A proline in an extended strand of ribosomal protein L1 from green plants (Viridiplantae) marks the centre of the site considered here. Leucines flank it, and a neighbouring helix presents alanines, lysines and a histidine. The binder is a 63-residue miniprotein that meets this surface with two helices. All structures and binding effects described here come from computation, not from experiment.

The target sequence is: MGKDQPIPVKEQQVKKAVAALIKHITKGKDGGSELFEDEQLINLVISLKKTPQQNSNKPHRIDIPHPLYNVDSSEVCLLVKDKKGEGHKEAKLRVQESANCGVSKVIGVSKLKANYVPFEAKRKLCDQYDVFLADSRILPILPKLLGKSFFKKKKQPIAVDLTKKNWALQIKKAVHATYLFLSGGNCLNIRVATVAMSEEEIAANVMAAIENAVNHVPQKWKNVQALFLKSDESLALPLYTALPDAVQRIDGIEAASDAKADVPKSQNKEAKPVTTPAKGVAGKTKAAGAKPKASVAGKPVSAVKRKKAVGGKTA

The starting binder sequence is: DFEGLSPELQRIVRMYIRLIMMNKRMGDRGKDLVAFLQEMLKNFLRFQGVSPYRYYEYLYVDN

This is the structural model for those sequences.
Amino acid sequence: MGKDQPIPVKEQQVKKAVAALIKHITKGKDGGSELFEDEQLINLVISLKKTPQQNSNKPHRIDIPHPLYNVDSSEVCLLVKDKKGEGHKEAKLRVQESANCGVSKVIGVSKLKANYVPFEAKRKLCDQYDVFLADSRILPILPKLLGKSFFKKKKQPIAVDLTKKNWALQIKKAVHATYLFLSGGNCLNIRVATVAMSEEEIAANVMAAIENAVNHVPQKWKNVQALFLKSDESLALPLYTALPDAVQRIDGIEAASDAKADVPKSQNKEAKPVTTPAKGVAGKTKAAGAKPKASVAGKPVSAVKRKKAVGGKTA
Amino acid sequence: DFEGLSPELQRIVRMYIRLIMMNKRMGDRGKDLVAFLQEMLKNFLRFQGVSPYRYYEYLYVDN
């Protein structure tokens, strides 16, 4: 019997969501014989109440138990700082000496500036490798050199500290993790799995991502509006939806004791404590909650004649 | 907008109902998603002290 997590998402519910999503994807592919079905990504989507303030474009590393990419099988490109007089030669040798760090290609900044200038060259480079790593010392200049394609595809290079001795360990950890980018408005997307992974692996990654990623969100769970699980092109399944705070102020009512029957209990409310609790609201400044309703965009009234209404058209 | 549900709760319930109905239109392809969504909405309603039978046609009727 596991200790209840303080977080509002149960692992068992995540497993059920994963199973339902995988079955749906599998049934949708009956007539499809396309090769990309094993490459379809599964994402955790975090909807926030408040958009994060503009932060650096530095992604937050999220460790997951079952990596999406592996140094042994994935195409990894390492971007390095040129050494005076040597270019990227030293980095190439060091990668070779590190017993196969898992790096498929090493590109120095000079070569990046010289050989990857056209937009098509940048796009081809972006598509050619699964993961990009970069010396943290050159990371600030890379957005200009790599172009928007890398950001659109969420392949911004991941920083590694190449001034230290432990390149292979850093590369392995960077490749085996997934990443959270806070610069994209109030809806965050984290790659957690592929459809080819087992349901157990997917669920484990999702749980780890939820627990880890919320710690990087400003105000953590207080700022989380909802969590969803989705595939690349399909429906998003809700895993969690935040509850309004004002409701929990109903005096004299306990969730456990409310099993509820009804009417008789309401009579026994005899208490009109409602009057007093209602006034206590003043100290809460819950004004934030008070207006959320008015403009629920879900109301497709084209005219917004909130003026009331429909009634005005009688002769 | 019946009594007993705040506007925020109504919006959440409507979201689940819309997702359930969208996936019911897919017939057998949508059954697993419908089952998941129905369970989520039932649990959400119970946690809020609302009987799931209030939405019986969406939660207990197969199409």

Initially, the binder's first helix follows the target strand, with Met15, Tyr16 and Leu19 against target Pro238. Its second helix spans the strand and the target helix. Each variant is made from, and compared with, the best design so far, called the parent sequence.

For the variant combining Arg29Asn and Phe36Met, predicted affinity declines. In the parent sequence, Arg29 lies against target Gly28 and hydrogen-bonds through its backbone to His24, while Phe36 sits among target Gln13, Lys16, Ala17, Ala20 and Leu237. Methionine may cover this patch less well than a flat ring, but the variant cannot be placed reliably, and either change could be responsible.

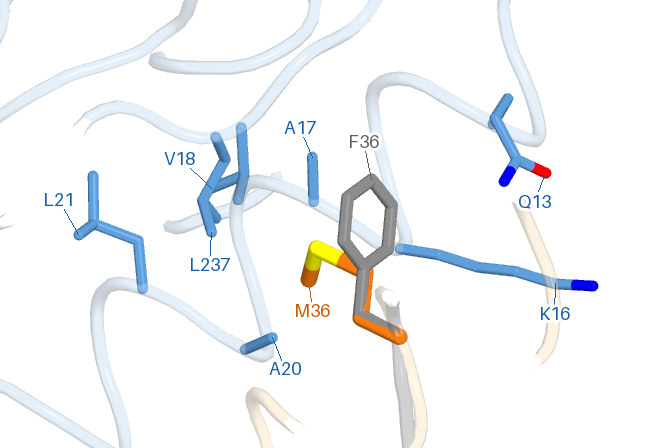
Phe36Met is laid onto the parent pose near target Gln13, Lys16, Ala17, Ala20 and Leu237, with the old side chain gray, the new one orange and target residues blue. In every panel, a dashed line is a polar contact in that particular model; the description keeps to bonds found in a majority of the models.

Glu8Ser, Asp32Ser and Phe36Leu together register a predicted loss of affinity. Glu8 originally touches target Pro244, and Asp32 meets target Lys23 and forms a salt bridge with Lys27. No dependable pose emerges, so the loss of that charge pair and of the Phe36 ring are only plausible causes.

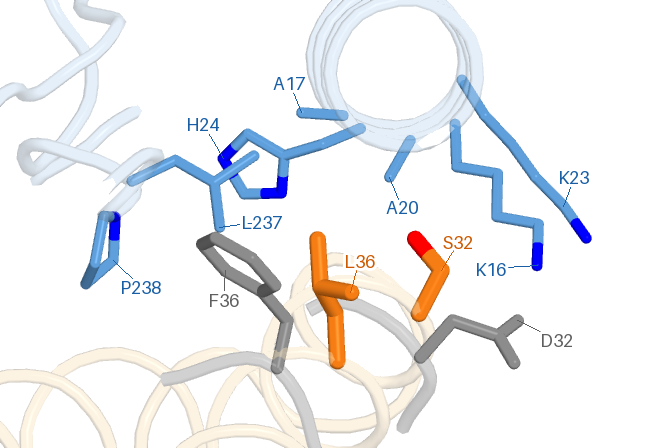
Phe36Leu and Asp32Ser are shown with target Lys16, Ala20, Lys23 and Leu237.

The Leu19Phe variant's engagement with the target is expected to weaken. Leu19 rests on target Leu235 and Pro238, whereas the phenylalanine's placement is uncertain. A larger ring may be hard to accommodate in this particular sequence, and the starting design remains the parent.

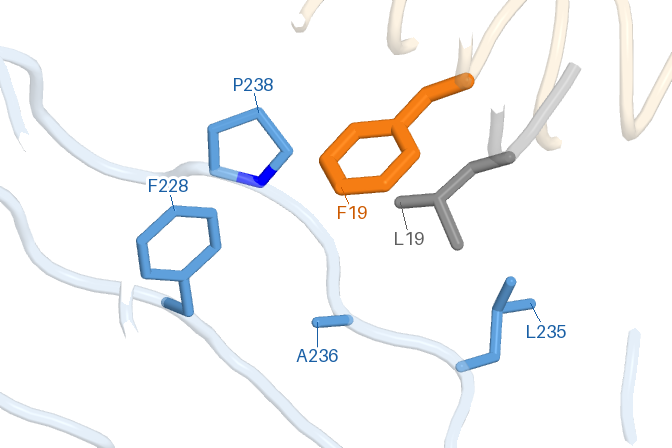
Leu19Phe is shown beside target Phe228, Leu235, Ala236 and Pro238.

If we introduce Leu19Phe together with Asn23Phe and Phe47Arg, the prediction is much tighter binding. Phe19 keeps the contact with target Pro238 and reaches Phe228 in place of Leu235. Phe23 now covers that leucine, which Asn23 only grazed, while Arg47 gives up the contact of Phe47 with target Leu243. The binder shifts: Met15 moves from target Pro238 to Thr241, Tyr16 leaves Pro238, and Leu37 gains target Leu237.

Since Leu19Phe alone is unfavourable, its effect appears to depend on its companions, or to be outweighed by them. Positions 19 and 23 lie one helical turn apart, so their rings may cover the nonpolar strand jointly. All three changes enter the parent sequence.

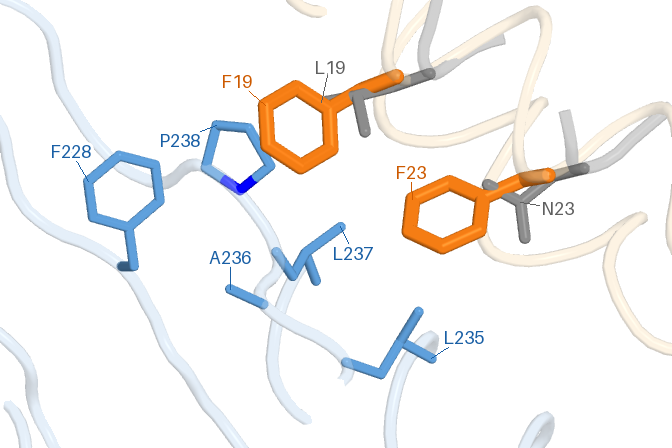
Leu19Phe and Asn23Phe are shown with target Phe228, Leu235, Leu237 and Pro238.

The effect of Glu8Ile, Ile12Leu and Phe23Trp on this binder is to lower computed affinity sharply. In the parent sequence, Glu8 touches target Pro244 and pairs with Arg249, Ile12 meets target Thr241, and Phe23 covers target Leu235. The variant has no trustworthy pose. Removal of the salt bridge, altered branching at position 12 or the bulk of tryptophan could each contribute.

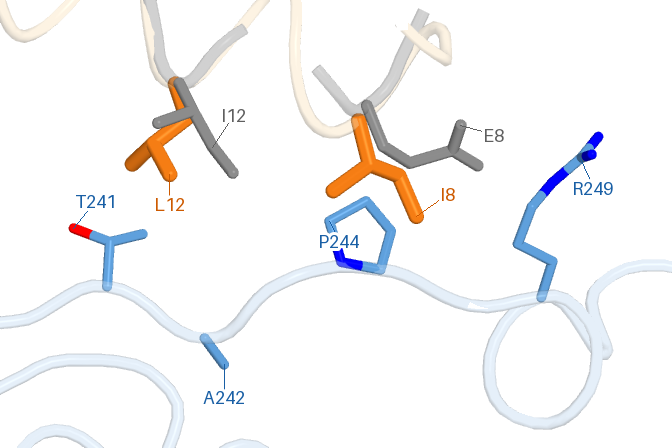
Glu8Ile and Ile12Leu are laid onto the parent pose near target Thr241, Pro244 and Arg249.

For the variant carrying Phe36Tyr and Glu39Arg, predicted affinity falls steeply. Tyrosine adds a hydroxyl to a ring lying against target Ala17, Ala20 and Leu237, and arginine puts a positive charge where Glu39 pairs with target Lys16. Burial of a polar group and charge repulsion are reasonable suspects, although no reliable structure supports either.

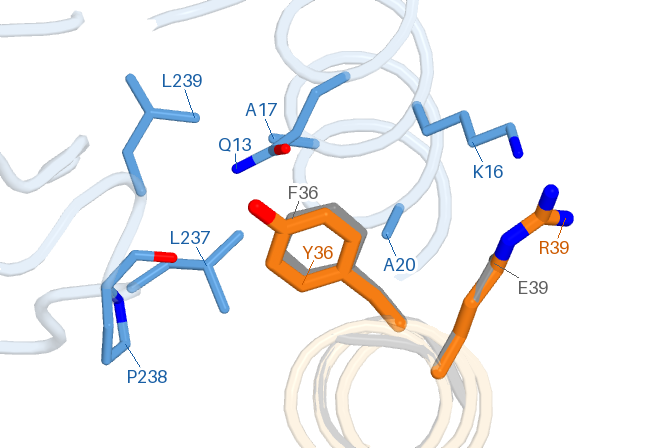
Phe36Tyr and Glu39Arg are laid onto the parent pose near target Gln13, Lys16, Ala17 and Leu237.

Met22Val, Phe36Trp and Phe44Arg together register a large predicted loss of affinity. Met22 and Phe44 normally contact target Leu235 and Leu243, respectively, and the variant's arrangement is unresolved. Valine has less reach, tryptophan may crowd the Phe36 site, and arginine brings charge to a nonpolar contact, so several causes are possible.

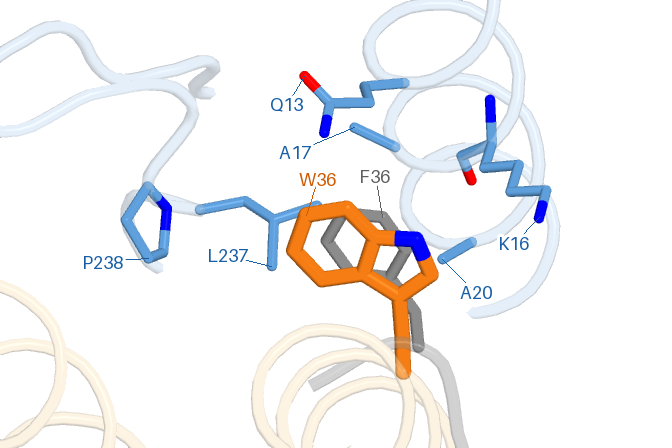
Phe36Trp is shown among target Gln13, Lys16, Ala17, Ala20 and Leu237.

The Leu9Met variant's engagement with the target is predicted to fade. Leu9 touches target Pro244, but methionine finds no lasting partner. As the pose shifts, Met15 returns from target Thr241 to Pro238, and Phe19 loses target Phe228. The branched leucine may therefore help to align the first helix, and it is retained.

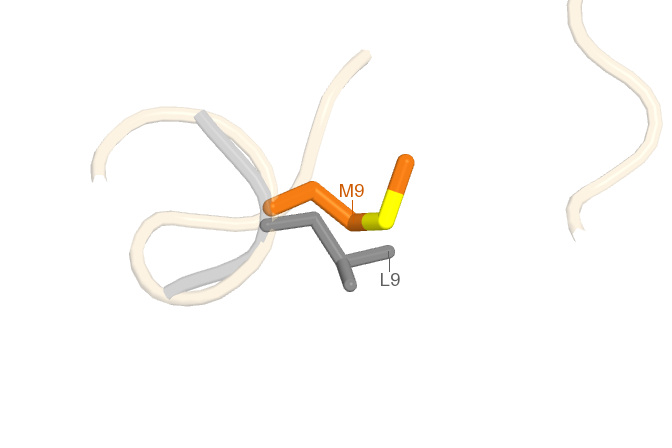
Leu9Met is shown with the old binder laid onto the new pose and no target residue close enough to draw.

If we introduce Phe44Ile, modelled binding becomes much tighter. Both side chains contact target Leu243, so the visible differences lie elsewhere. Tyr16 regains target Pro238 and hydrogen-bonds to Thr241, and Arg29 reaches target Lys27, while Met15 loses Thr241 and Phe36 loses target Ala20. The smaller nonpolar residue may let the helices settle more favourably against the strand. This change joins the parent sequence.

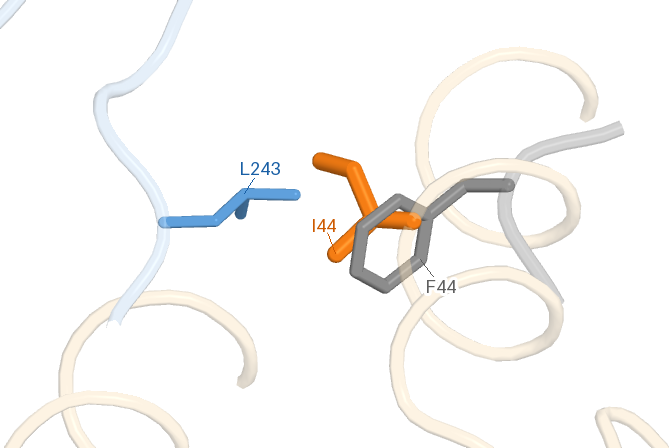
Phe44Ile is shown beside target Leu243.

The combined effect of Asp32Glu and Leu37Thr is to raise predicted affinity. Glu32 preserves the contacts with target Ala20 and Lys23 and the salt bridge to Lys27, whereas Thr37 largely withdraws from target Leu237 and Pro238. In the shifted pose, Phe23 gains target Leu237, Arg29 adds a hydrogen bond to the backbone of target His24, and Met40 exchanges target Pro238 for Gln13. A longer acid and a smaller residue at position 37 may permit this adjustment, although their contributions cannot be separated. Both are carried forward.

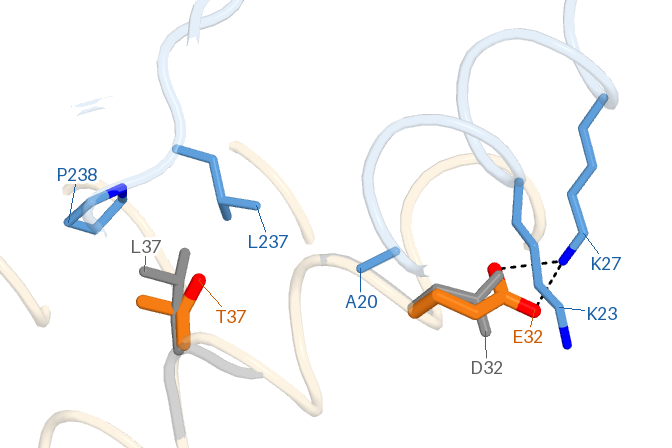
Asp32Glu and Leu37Thr are shown near target Ala20, Lys23, Lys27, Leu237 and Pro238, with the old binder laid onto the new pose.

For the Asp28Ser variant, computed affinity holds roughly steady. Serine loses the salt bridge to target Lys27 but keeps the backbone hydrogen bond to it as the pose shifts. The charge may be dispensable because Glu32 also pairs with this lysine. The parent sequence keeps Asp28.

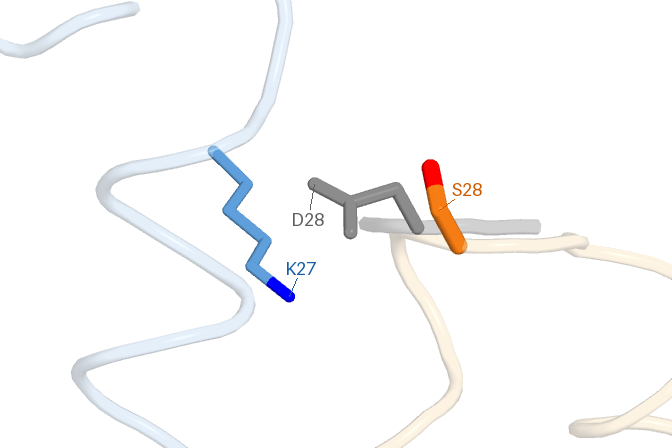
Asp28Ser is shown beside target Lys27.

Arg29Glu with Met40Arg registers a predicted loss of affinity. Glu29 keeps its own backbone hydrogen bond to target His24, but loses the bond to that residue's backbone and lies against Lys27 instead of His24 and Gly28. Arg40 retains target Gln13 but not Leu239, and Phe36 slips away from Gln13 as the binder moves. The cost could arise from the lost hydrogen bond, poorer nonpolar packing or both.

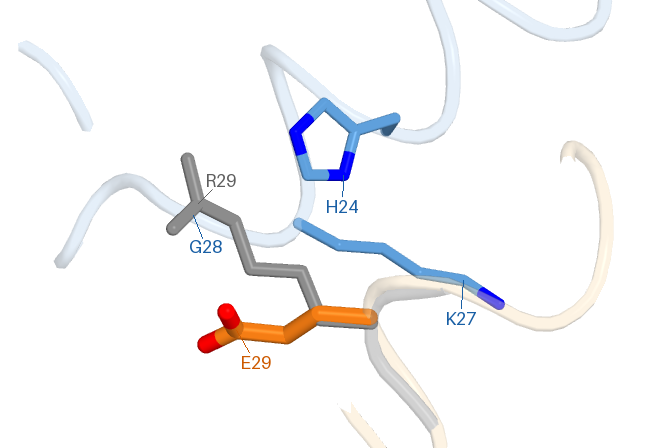
Arg29Glu is shown near target His24, Lys27 and Gly28, with the old binder laid onto the new pose.

With Arg29Lys, Leu33Met and Arg47Glu, engagement is expected to remain about the same. Lys29 loses the bond to the backbone of target His24 but touches Lys27 and Gly28. Met33 keeps target His24 and Leu237 while trading Ala20 and Leu235 for Leu21. Arg47 by now contacts target Leu243, as does its glutamate replacement. In the adjusted pose, Met22 and Met26 reach target Leu235, perhaps offsetting the losses. The parent sequence is unchanged.

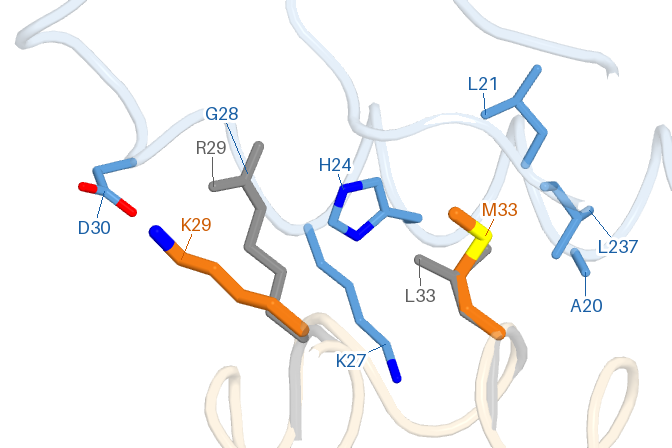
Leu33Met and Arg29Lys are shown near target Leu21, His24, Lys27, Gly28 and Leu237, with the old binder laid onto the new pose.

If we introduce Asp1Tyr, Gly4Gln and Phe36Ser, the prediction is looser binding. Loop positions 1 and 4 have no persistent target contact before or after. Ser36 only brushes target Ala17, Ala20 and Leu237, and Met40 moves from target Gln13 to Pro238 as the pose shifts. Loss of the ring's broad packing is the likeliest cause, although it is not tested alone.

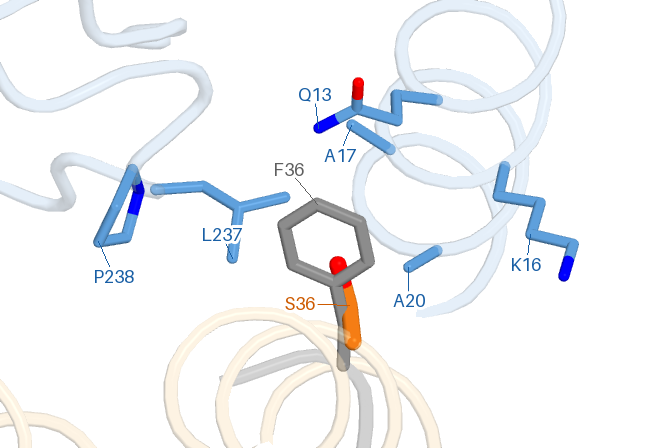
Phe36Ser is shown with target Gln13, Lys16, Ala17, Ala20 and Leu237.

Tyr53Leu leaves this binder's predicted affinity essentially unchanged. The loop tyrosine skims target Pro292, whereas leucine meets target Ser266 in a shifted pose. These peripheral contacts appear to matter little, and the change is not kept.

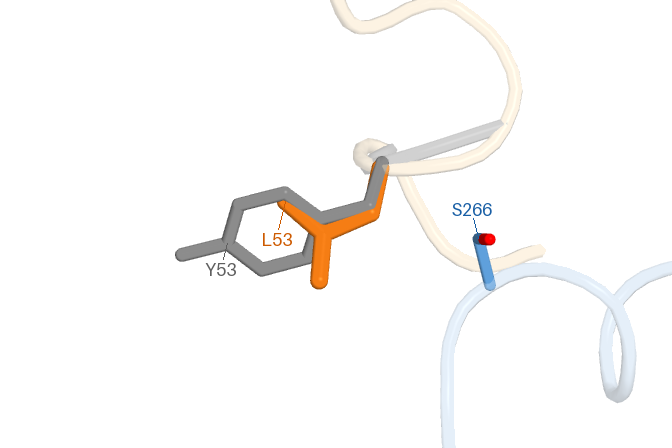
Tyr53Leu is shown beside target Ser266, with the old binder laid onto the new pose.

For the variant combining Asp1Asn, Asp28Glu and Arg47Gln, modelled affinity stays about level. The pose shifts, but position 1 remains free of lasting contacts and Gln47 still touches target Leu243. Glu28 keeps the backbone hydrogen bond to target Lys27 without the salt bridge, again suggesting that this charge pair is dispensable. None of these changes is adopted.

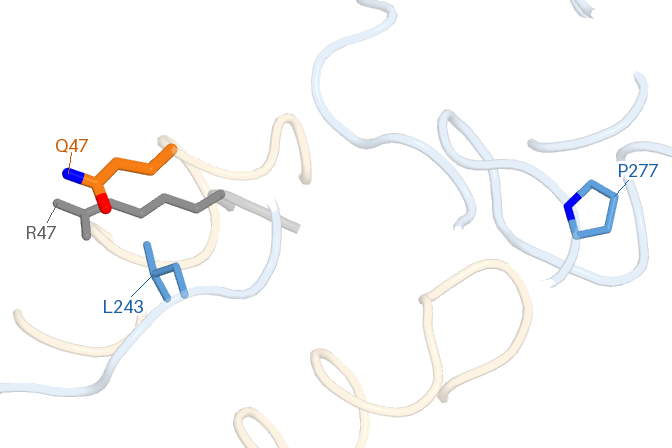
Arg47Gln is shown with target Leu243 and Pro277.

The best design overall carries Leu19Phe, Asn23Phe, Asp32Glu, Leu37Thr, Phe44Ile and Phe47Arg. Its interface is modelled with confidence, and it is predicted to bind far better than the starting design.

Its sequence is: DFEGLSPELQRIVRMYIRFIMMFKRMGDRGKELVAFTQEMLKNILRRQGVSPYRYYEYLYVDN

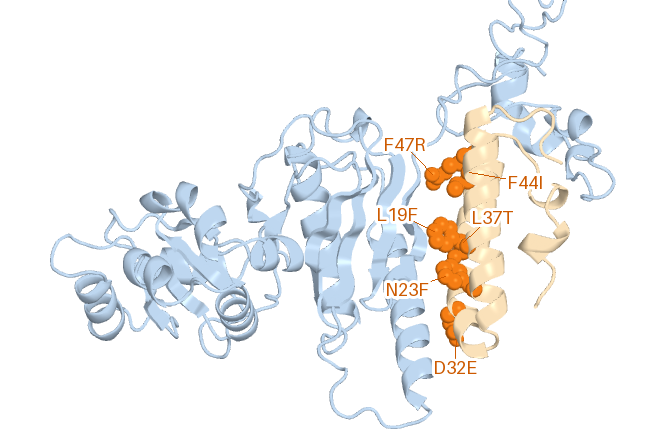
The whole final complex is shown with the target pale blue, the binder pale orange and side chains that differ from the start as orange spheres.

Against this target, the predictions favour nonpolar coverage of the strand, with polar contacts at its margins. On the binder's first helix, this means phenylalanines at positions 19 and 23, introduced together, over target Phe228, Leu235, Leu237 and Pro238. Tyr16 supplies a hydrogen bond to target Thr241, and leucine is preferred to methionine at position 9. On the second helix, the favoured arrangement has Phe36 between the target's helix and strand, nonpolar residues at positions 33 and 40, and isoleucine rather than phenylalanine at position 44, the clearest gain from a single change. Glu32, adopted alongside the small Thr37, pairs with target Lys27, and a basic residue at position 29 lies by target His24.

Binder positions 28, 47 and 53 appear tolerant of the alternatives tried late in the series. The predictions discourage replacing Phe36, since every variant that does so fares worse, although always in company with other changes. With the same reservation, they argue against reversing the charges at positions 29 and 39, removing the acid at position 8 or 32, and placing arginine at the nonpolar positions 40 and 44.